Step-by-step substitutions in a nanobody against a bacterial nucleotidyl transferase domain

The surface this binder covers is mostly greasy: a helical stretch rich in phenylalanine and proline, with a strand beside it and a few acidic residues around the edges. The target is a polymerase nucleotidyl transferase domain-containing protein from bacteria, and the binder is a nanobody. Every binding call below is a prediction read from a modelled interface, and the structures are computed too; nothing here was measured.

Target sequence: MKQASSLGKSRPKVSVLDFTFDEIREFLAAGLKNRNVEKAYIAGSVASGGAGAWSDIDLVVIKKTATPFPERPFEFVGLFDLGVPLDILVYTPEEIARMDANPTAFWRDVQKKWVRIV
Starting nanobody: QVQLVESGGGVVQPGRSLRLSCAASGSIDNIYSMGWYRQAPGKQRELVASISADDGSTNYADSVKGRFTISRDNSKNTMYLQMNSLKPEDTAVYYCYAYHVYYEGDIEVGNSFYWGQGTQVTVSS

Predicted complex (target, then binder):
């Protein structure tokens, strides 16, 4: 959950820095269990080791689904219980194949140092 | 960035009403949907109500249908949850959310949930 900062505090009450990488990985993997997730990755600064106090967890999930892209993350809202900001991108295998064939700068960057967790 | 501030929570007797407000500020032009979740102690966060920015359509959890009404005042960038006929089971921290989707060309490349800090609703018998 991204907490609203009202006064420009120097760090949030709950931060990625309050957890080890393994604690984050285990929490996310448990929340993805039994949801037909084919693969999942932690990306961004948490995966690369450059996270600061205000960093988000970037989670990429690959699963077959007929759900439109904007609706897909609602299945995983329970993951916000960790209390850390979380960006959840859910792609189908077909979408991944298309992005791999013609990657944008976004797709190239997200894959650079990501870590598979499912 | 979007900032969300809830207000209107409190302690009330069963059968009474409360009205929650969620004031949104910041970059609100690309909101896909807004709504309310709640979380009781020891329970998972659950959807209470949502409203689509697109067409204003609403959705409600079965446990609140007929008792709660979500609405939005676009002139004030404020969303409301009218909670009637409150029950002890409605006791929870209520969170408003705003949900953005971002595109790069035709490809959806990101999304953001923005959450308020929560407001406590307690219905004591």
């Amino acid at each position: 959950m991204k907490q609203a900062s009202s006064l420009g505090k120097s760090r949030p009450k709950v931060s990625v820095l309050d957890f080890t990488f393994d604690e984050i990985r285990e929490f996310l993997a448990a929340g993805l269990k039994n949801r037909n997730v084919e693969k999942a990755y932690i990306a961004g600064s948490v995966a690369s080791g450059g996270a600061g106090a205000w960093s988000d967890i970037d989670l990429v999930v690959i699963k077959k689904t007929a759900t439109p892209f904007p609706e897909r993350p609602f299945e995983f809202v329970g993951l916000f219980d960790l209390g850390v900001p979380l960006d959840i991108l859910v792609y189908t295998p077909e979408e991944i194949a298309r992005m791999d064939a013609n990657p944008t700068a976004f797709w190239r960057d997200v894959q650079k140092k990501w870590v598979r967790i499912v | 960035q979007v900032q969300l501030v809830e207000s209107g929570g409190g302690v009330v007797q069963p059968g009474r009403s409360l009205r929650l407000s969620c004031a949104a500020s910041g970059s609100i032009d690309n909101i896909y949907s807004m709504g309310w979740y709640r979380q009781a102690p020891g329970k998972q966060r659950e959807l209470v109500a949502s409203i689509s920015a697109d067409d204003g359509s609403t959705n409600y959890a079965d446990s609140v249908k007929g008792r709660f009404t979500i609405s939005r005042d676009n002139s004030k960038n404020t969303m409301y949850l009218q909670m009637n006929s409150l029950k002890p089971e409605d006791t929870a921290v209520y969170y408003c959310y705003a949900y953005h989707v971002y595109y790069e060309g035709d490809i959806e490349v990101g999304n953001s949930f923005y959450w308020g800090q929560g407001t406590q609703v307690t219905v004591s018998s």

Numbering simply runs along each chain as shown, not by an antibody scheme. In the starting model, the binder's CDR3 does most of the work. Its Tyr97, Tyr99 and Phe113 pack around the target's Phe74, Val101 and Glu108 sit by Pro70, and Asn111 reaches the strand at Ile88. From the framework, Tyr37 and Trp115 pack on Val77, while Arg45 pairs with Asp81. Each step below is compared with the reference, meaning the best design so far.

1. The first substitutions are E108P and S112R, both in CDR3. Glu108 packs on the target's Phe69 and Pro70, while Ser112 only grazes Asp87. Binding affinity following E108P and S112R turns out higher, by prediction, so the pair becomes the reference. Pro108 still packs on Phe69, and Arg112 forms salt bridges with Asp56 and Asp87, though the binder's Glu104 loses its hydrogen bond to Thr104. Taking a negative charge off a greasy patch and putting a positive one near acids both make sense, but this step can't separate them.

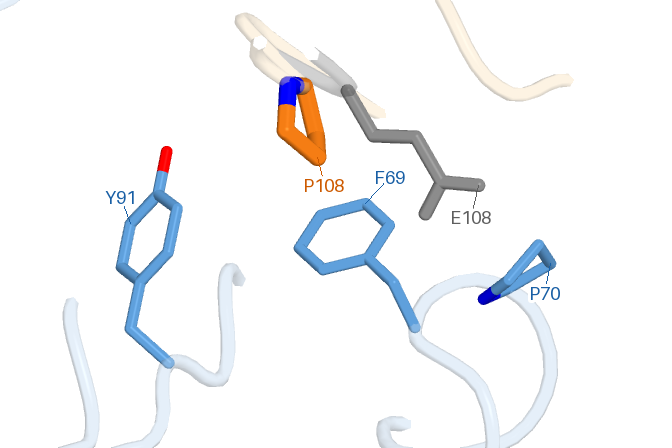
Close-up of E108P with the target's Phe69, Pro70 and Tyr91; the old side chain is gray, the new one orange and the target residues blue. The close-ups each come from a single predicted structure, whose polar contacts are dashed; the text goes by what most predictions agree on, which may be fewer bonds.

2. Next come Y97R and V109W, again in CDR3. Tyr97 packs on the target's Phe74; Val109 makes only light contact with Leu89 and Phe106. With Y97R and V109W, predicted binding deteriorates versus the reference, which stays as it was. Arg97 still lies on Phe74, and Trp109 packs on Phe106 while its backbone hydrogen-bonds to Tyr91. However, the binder's Arg45 loses its salt bridge with Asp81. A likely factor is that arginine swaps an aromatic ring for a charge against Phe74, but the two changes aren't separated.

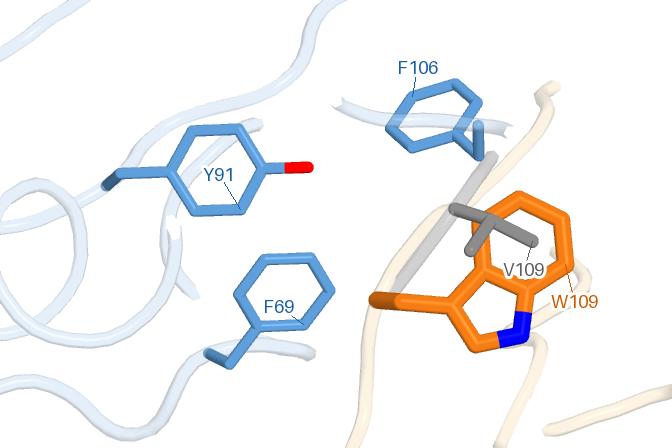
Close-up of V109W with the target's Phe69, Tyr91 and Phe106.

3. This step pairs Y32V in CDR1 with Y99L in CDR3. Tyr32 packs on the target's Pro70 and Glu71 and hydrogen-bonds to Glu71. Tyr99 packs on Pro70, Pro73 and Phe74 and hydrogen-bonds to the backbone of Pro70. Y32V plus Y99L seems to diminish affinity, and the predicted drop is large; the reference stands. Both new side chains touch only Pro70. Valine and leucine have no polar group to replace the lost hydrogen bonds, which probably hurts, though the blame can't be divided here.

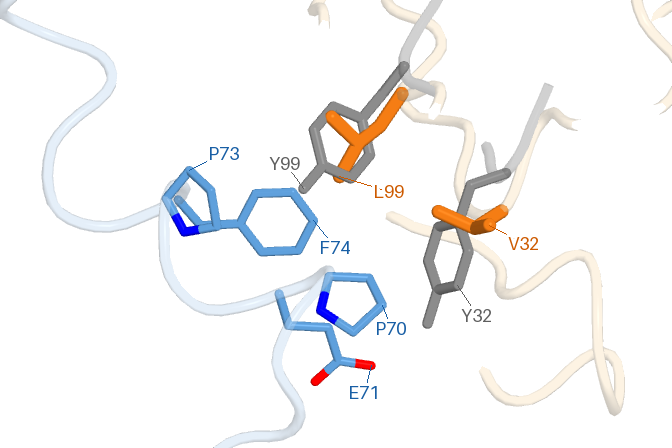
Close-up of Y99L and Y32V with the target's Pro70, Glu71, Pro73 and Phe74.

4. Y99Q goes back to the same CDR3 position on its own, with Tyr99 making the contacts just described. Binding to the target after Y99Q: improved, tentatively, as a prediction, and Gln99 is carried forward. It gives up the tyrosine's packing but keeps the hydrogen bond to the backbone of Pro70. Nearby, the binder's Asn111 now packs on Phe69 and its side chain hydrogen-bonds to the backbone of Phe69 and Pro70. My inference is that the smaller polar side chain lets Asn111 settle in, which outweighs losing the Gln39 hydrogen bond to Asp81 and the Phe113 contact with Val77.

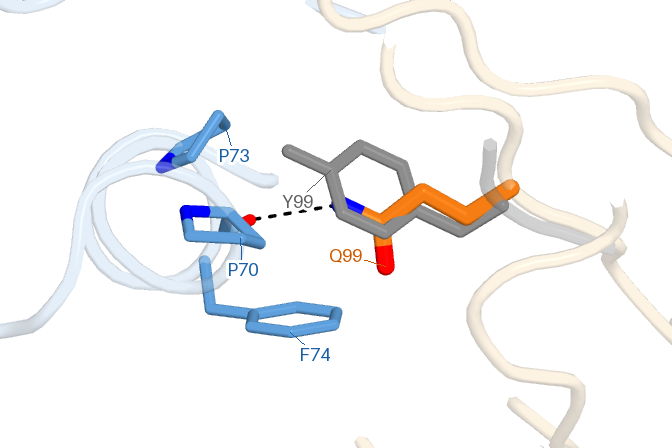
Close-up of Y99Q with the target's Pro70, Pro73 and Phe74.

5. Y103H changes a CDR3 tyrosine that only brushes the target's Phe69 and Pro70. Mutation: Y103H; binding call: unchanged relative to the reference, as predicted, so the reference keeps Tyr103. His103 has no lasting contact with the target. The simplest reading is that there was little here to lose.

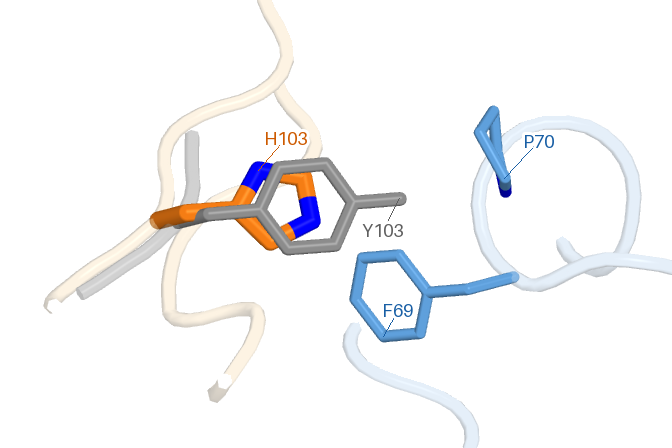
Close-up of Y103H with the target's Phe69 and Pro70.

6. Y97K and N111D are both in CDR3. Tyr97 packs on the target's Phe74. Asn111 is far busier: its side chain hydrogen-bonds to the backbone of Phe69 and Pro70 and packs on Phe69 and Pro73, while its own backbone bonds to Asp87 and Ile88. Here's my read on Y97K with N111D: probably a large loss in predicted affinity, so neither is kept. The model places neither new side chain reliably. Aspartate swaps a neutral amide for a negative charge close to the target's Asp87, a plausible problem, but Lys97 may share the blame.

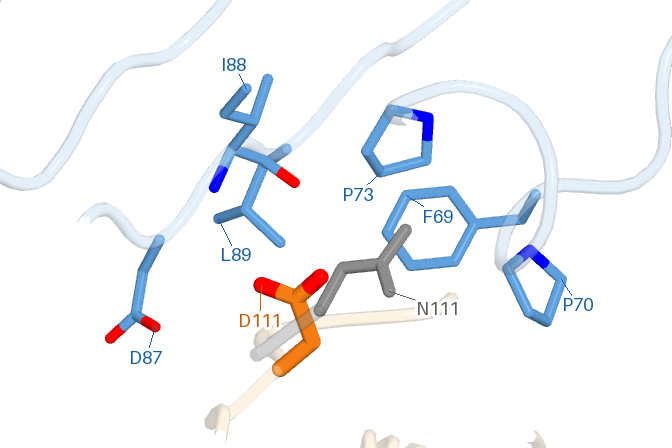
Close-up of N111D with the target's Phe69, Pro70, Pro73, Asp87, Ile88 and Leu89.

7. Q99L tests leucine at position 99 alone. In the reference, Gln99 hydrogen-bonds to the backbone of the target's Pro70. Binding affinity following Q99L turns out much lower, by prediction, and Gln99 stays. Leu99 packs on Phe74 instead, and Asn111 loses its hydrogen bond to the backbone of Pro70. Leucine can't make a side-chain hydrogen bond, and its added greasy contact apparently doesn't compensate.

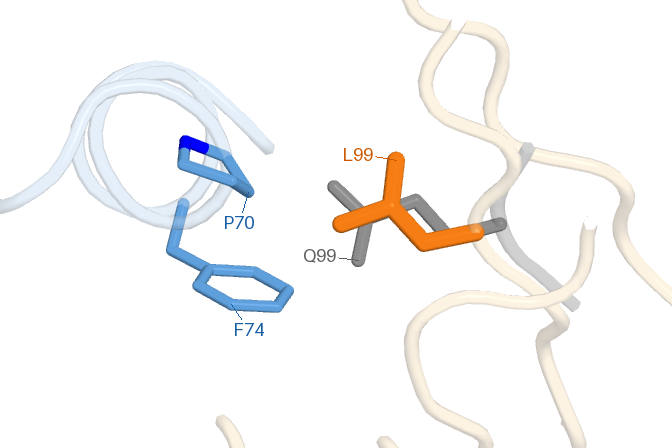
Close-up of Q99L with the target's Pro70 and Phe74.

8. S33I in CDR1 is combined with V101D in CDR3. Ser33 has no lasting target contact; Val101 packs on the target's Phe69 and Pro70. With S33I and V101D, predicted binding deteriorates sharply versus the reference, which is unchanged. Ile33 gains packing on Pro70 and Phe74, but Asp101 keeps only Pro70, and Asn111 trades its hydrogen bonds at Phe69 and Pro70 for one to the backbone of Ile88. A charged aspartate is a poor match for Phe69, though Ile33 isn't cleared.

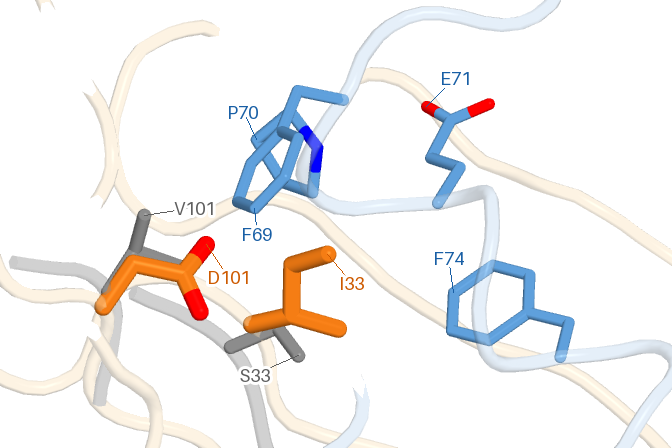
Close-up of V101D and S33I with the target's Phe69, Pro70, Glu71 and Phe74.

9. F113I trims a CDR3 phenylalanine that packs on the target's Pro73, Phe74 and Phe80. F113I seems to enhance affinity, by prediction, and Ile113 joins the reference. It packs on the same three residues. Meanwhile Gln99 now also packs on Phe74, and the framework's Gln39 regains its hydrogen bond to Asp81. Perhaps the smaller side chain leaves room for these neighbors while staying greasy.

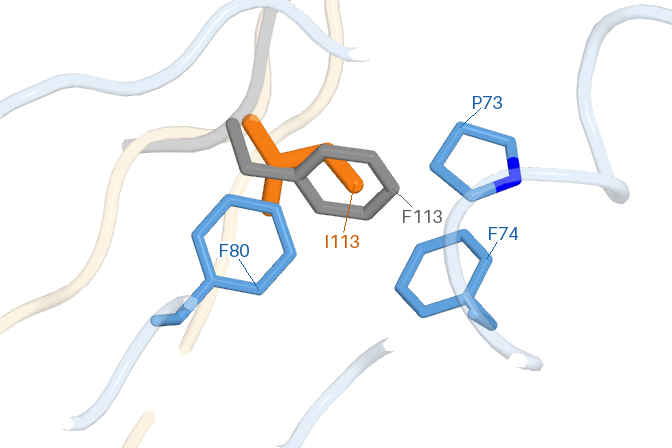
Close-up of F113I with the target's Pro73, Phe74 and Phe80.

10. V101A shortens the CDR3 valine that packs on the target's Phe69 and Pro70. Binding to the target after V101A: reduced, tentatively, as a prediction, so Val101 remains. Ala101 reaches only Pro70. Gln99 and Asn111 both pick up packing on Pro70, but that doesn't seem to make up for the lost greasy contact with Phe69.

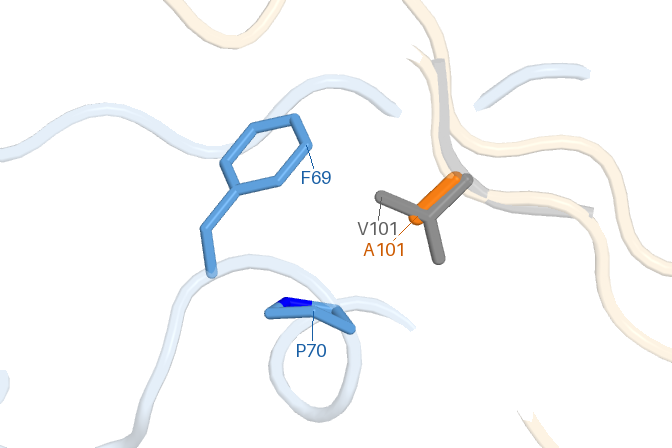
Close-up of V101A with the target's Phe69 and Pro70.

11. N111E and R112Y alter neighbors in CDR3. Asn111 has its hydrogen bonds to the backbone of the target's Phe69 and Pro70, packing on Phe69 and Pro73, and a backbone bond to Asp87; Arg112 has a salt bridge with Asp87. Mutation: N111E with R112Y; binding call: weakened relative to the reference, as predicted, and neither is kept. Glu111 still packs on Phe69 and Pro73 but makes none of those hydrogen bonds, and Tyr112 packs on Asp87 without a charge to pair with it. Either loss could matter.

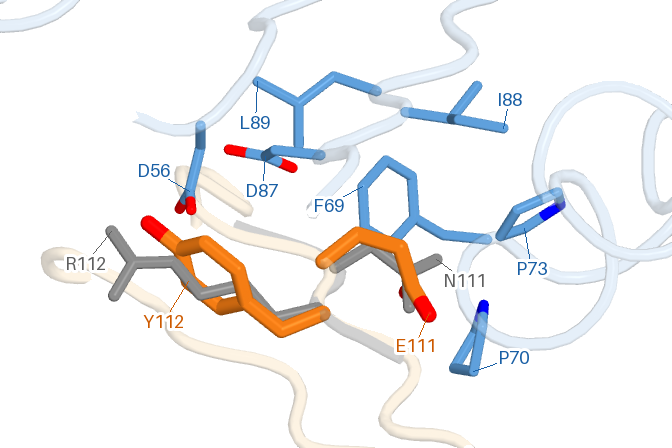
Close-up of N111E and R112Y with the target's Asp56, Phe69, Pro70, Pro73, Asp87, Ile88 and Leu89.

12. I28L in CDR1 comes with I113F, which restores the starting phenylalanine in CDR3. Ile28 has no lasting target contact; Ile113 packs on the target's Pro73, Phe74 and Phe80. Here's my read on I28L with I113F: probably a loss in predicted affinity, so both isoleucines stay. Leu28 still touches nothing, and Phe113 covers the same three residues, but Gln99 loses its packing on Phe74. That fits the idea that a bulkier residue 113 crowds Gln99, though I28L is not excluded.

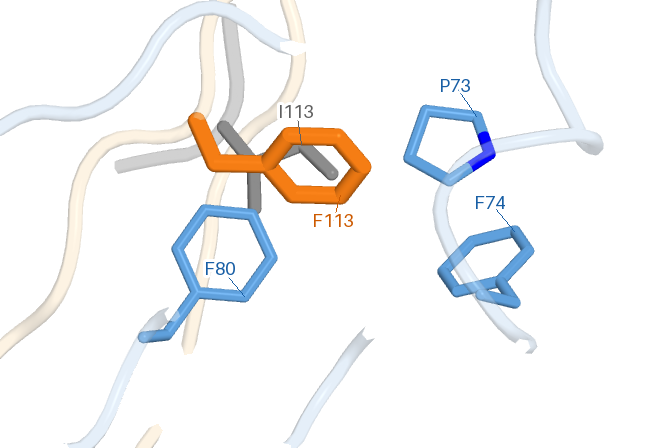
Close-up of I113F with the target's Pro73, Phe74 and Phe80.

13. G110R adds a long charged side chain in CDR3, where Gly110 only skims the target's Phe69, Asp87 and Leu89. Binding affinity following G110R turns out unchanged, by prediction, and Gly110 stays. Arg110 does form a salt bridge with Asp87, and Arg112 packs on Pro85, but Gln39 loses its hydrogen bond to Asp81. The gain and the loss may roughly cancel.

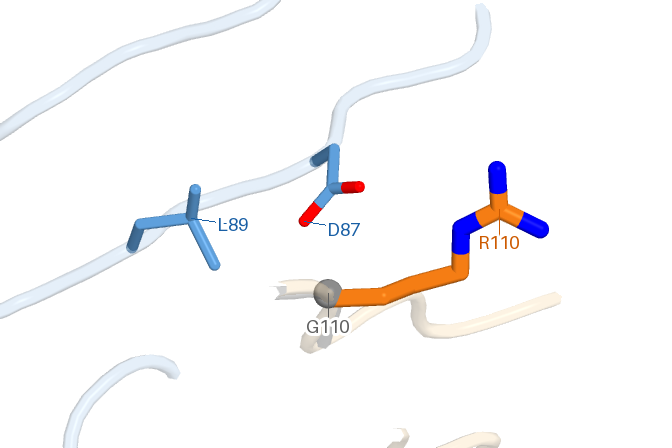
Close-up of G110R with the target's Asp87 and Leu89.

14. N111L tests position 111 alone, replacing the asparagine and its hydrogen bonds to the backbone of the target's Phe69 and Pro70. With N111L, predicted binding deteriorates severely versus the reference, which keeps Asn111. Leu111 packs on Phe69, Pro70 and Pro73, yet all the hydrogen bonds are gone. Greasy contact evidently can't stand in for the polar amide.

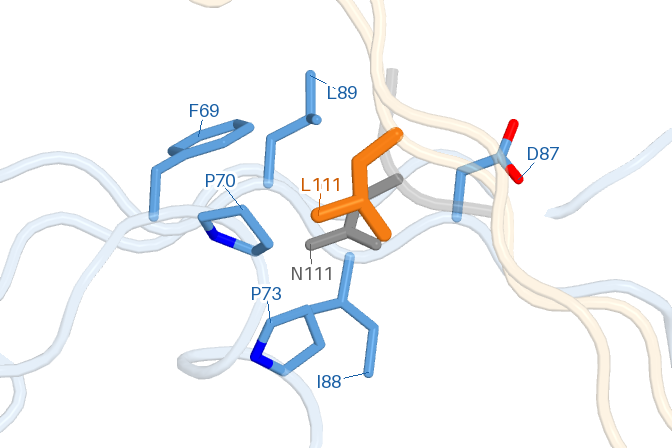
Close-up of N111L with the target's Phe69, Pro70, Pro73, Asp87, Ile88 and Leu89.

15. I107N swaps a CDR3 isoleucine that packs on the target's Met99. I107N seems to leave affinity intact, by prediction, and the reference keeps Ile107. Asn107 has only faint contact with Met99 and Thr104, so the original packing probably contributes little.

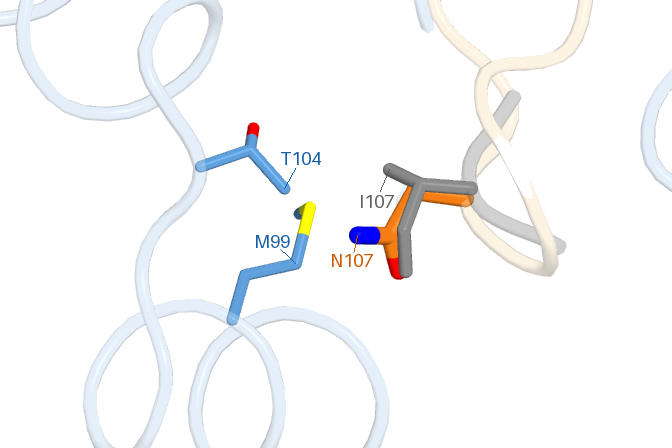
Close-up of I107N with the target's Met99 and Thr104.

16. R112S returns position 112 in CDR3 to serine, removing the salt bridge with the target's Asp87. Binding to the target after R112S: unchanged, tentatively, as a prediction, so Arg112 stays in the reference. Ser112 hydrogen-bonds to Asp87, and that polar contact may be enough.

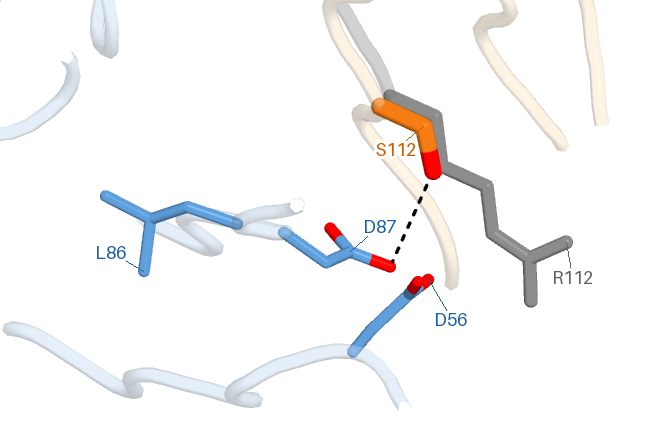
Close-up of R112S with the target's Asp56, Leu86 and Asp87.

The best design overall is therefore the reference from step 9, which carries E108P, S112R, Y99Q and F113I. It is predicted to bind far better than the start.

Best design: QVQLVESGGGVVQPGRSLRLSCAASGSIDNIYSMGWYRQAPGKQRELVASISADDGSTNYADSVKGRFTISRDNSKNTMYLQMNSLKPEDTAVYYCYAQHVYYEGDIPVGNRIYWGQGTQVTVSS

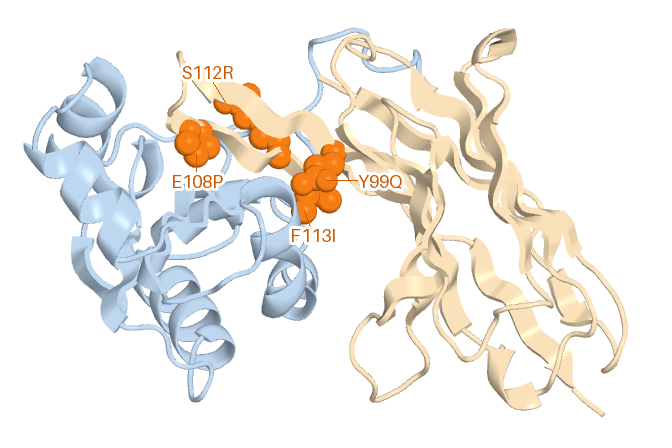
The whole complex, with the target pale blue, the binder pale orange and the side chains that differ from the start shown as orange spheres.

What does this target want from a binder? The predictions favor a greasy CDR3 surface with a few well-placed polar groups. Position 111 wants asparagine, which hydrogen-bonds to the backbone of Phe69 and Pro70; leucine alone fails badly, and the acidic versions also lose, though each came with a partner. Position 99 wants a side chain that can hydrogen-bond to the backbone of Pro70, with glutamine better than tyrosine and leucine poor.

Position 101 favors valine against Phe69 over alanine, and aspartate looks worse still, with the caveat that it was paired. Position 113 favors isoleucine over phenylalanine against Pro73, Phe74 and Phe80. Keeping Tyr97 on Phe74 looks sensible, since both positively charged replacements sat in losing pairs. Proline at 108 came in with a winning pair and was never tested alone.

Extra charge pairing with Asp87 is less rewarding than it looks: Arg110 adds nothing clear, and Arg112 can revert to serine at no clear cost. Positions 103 and 107 also tolerate change. Above all, avoid trading the hydrogen bonds at Phe69 and Pro70 for more grease, or putting a negative charge at 101 or 111.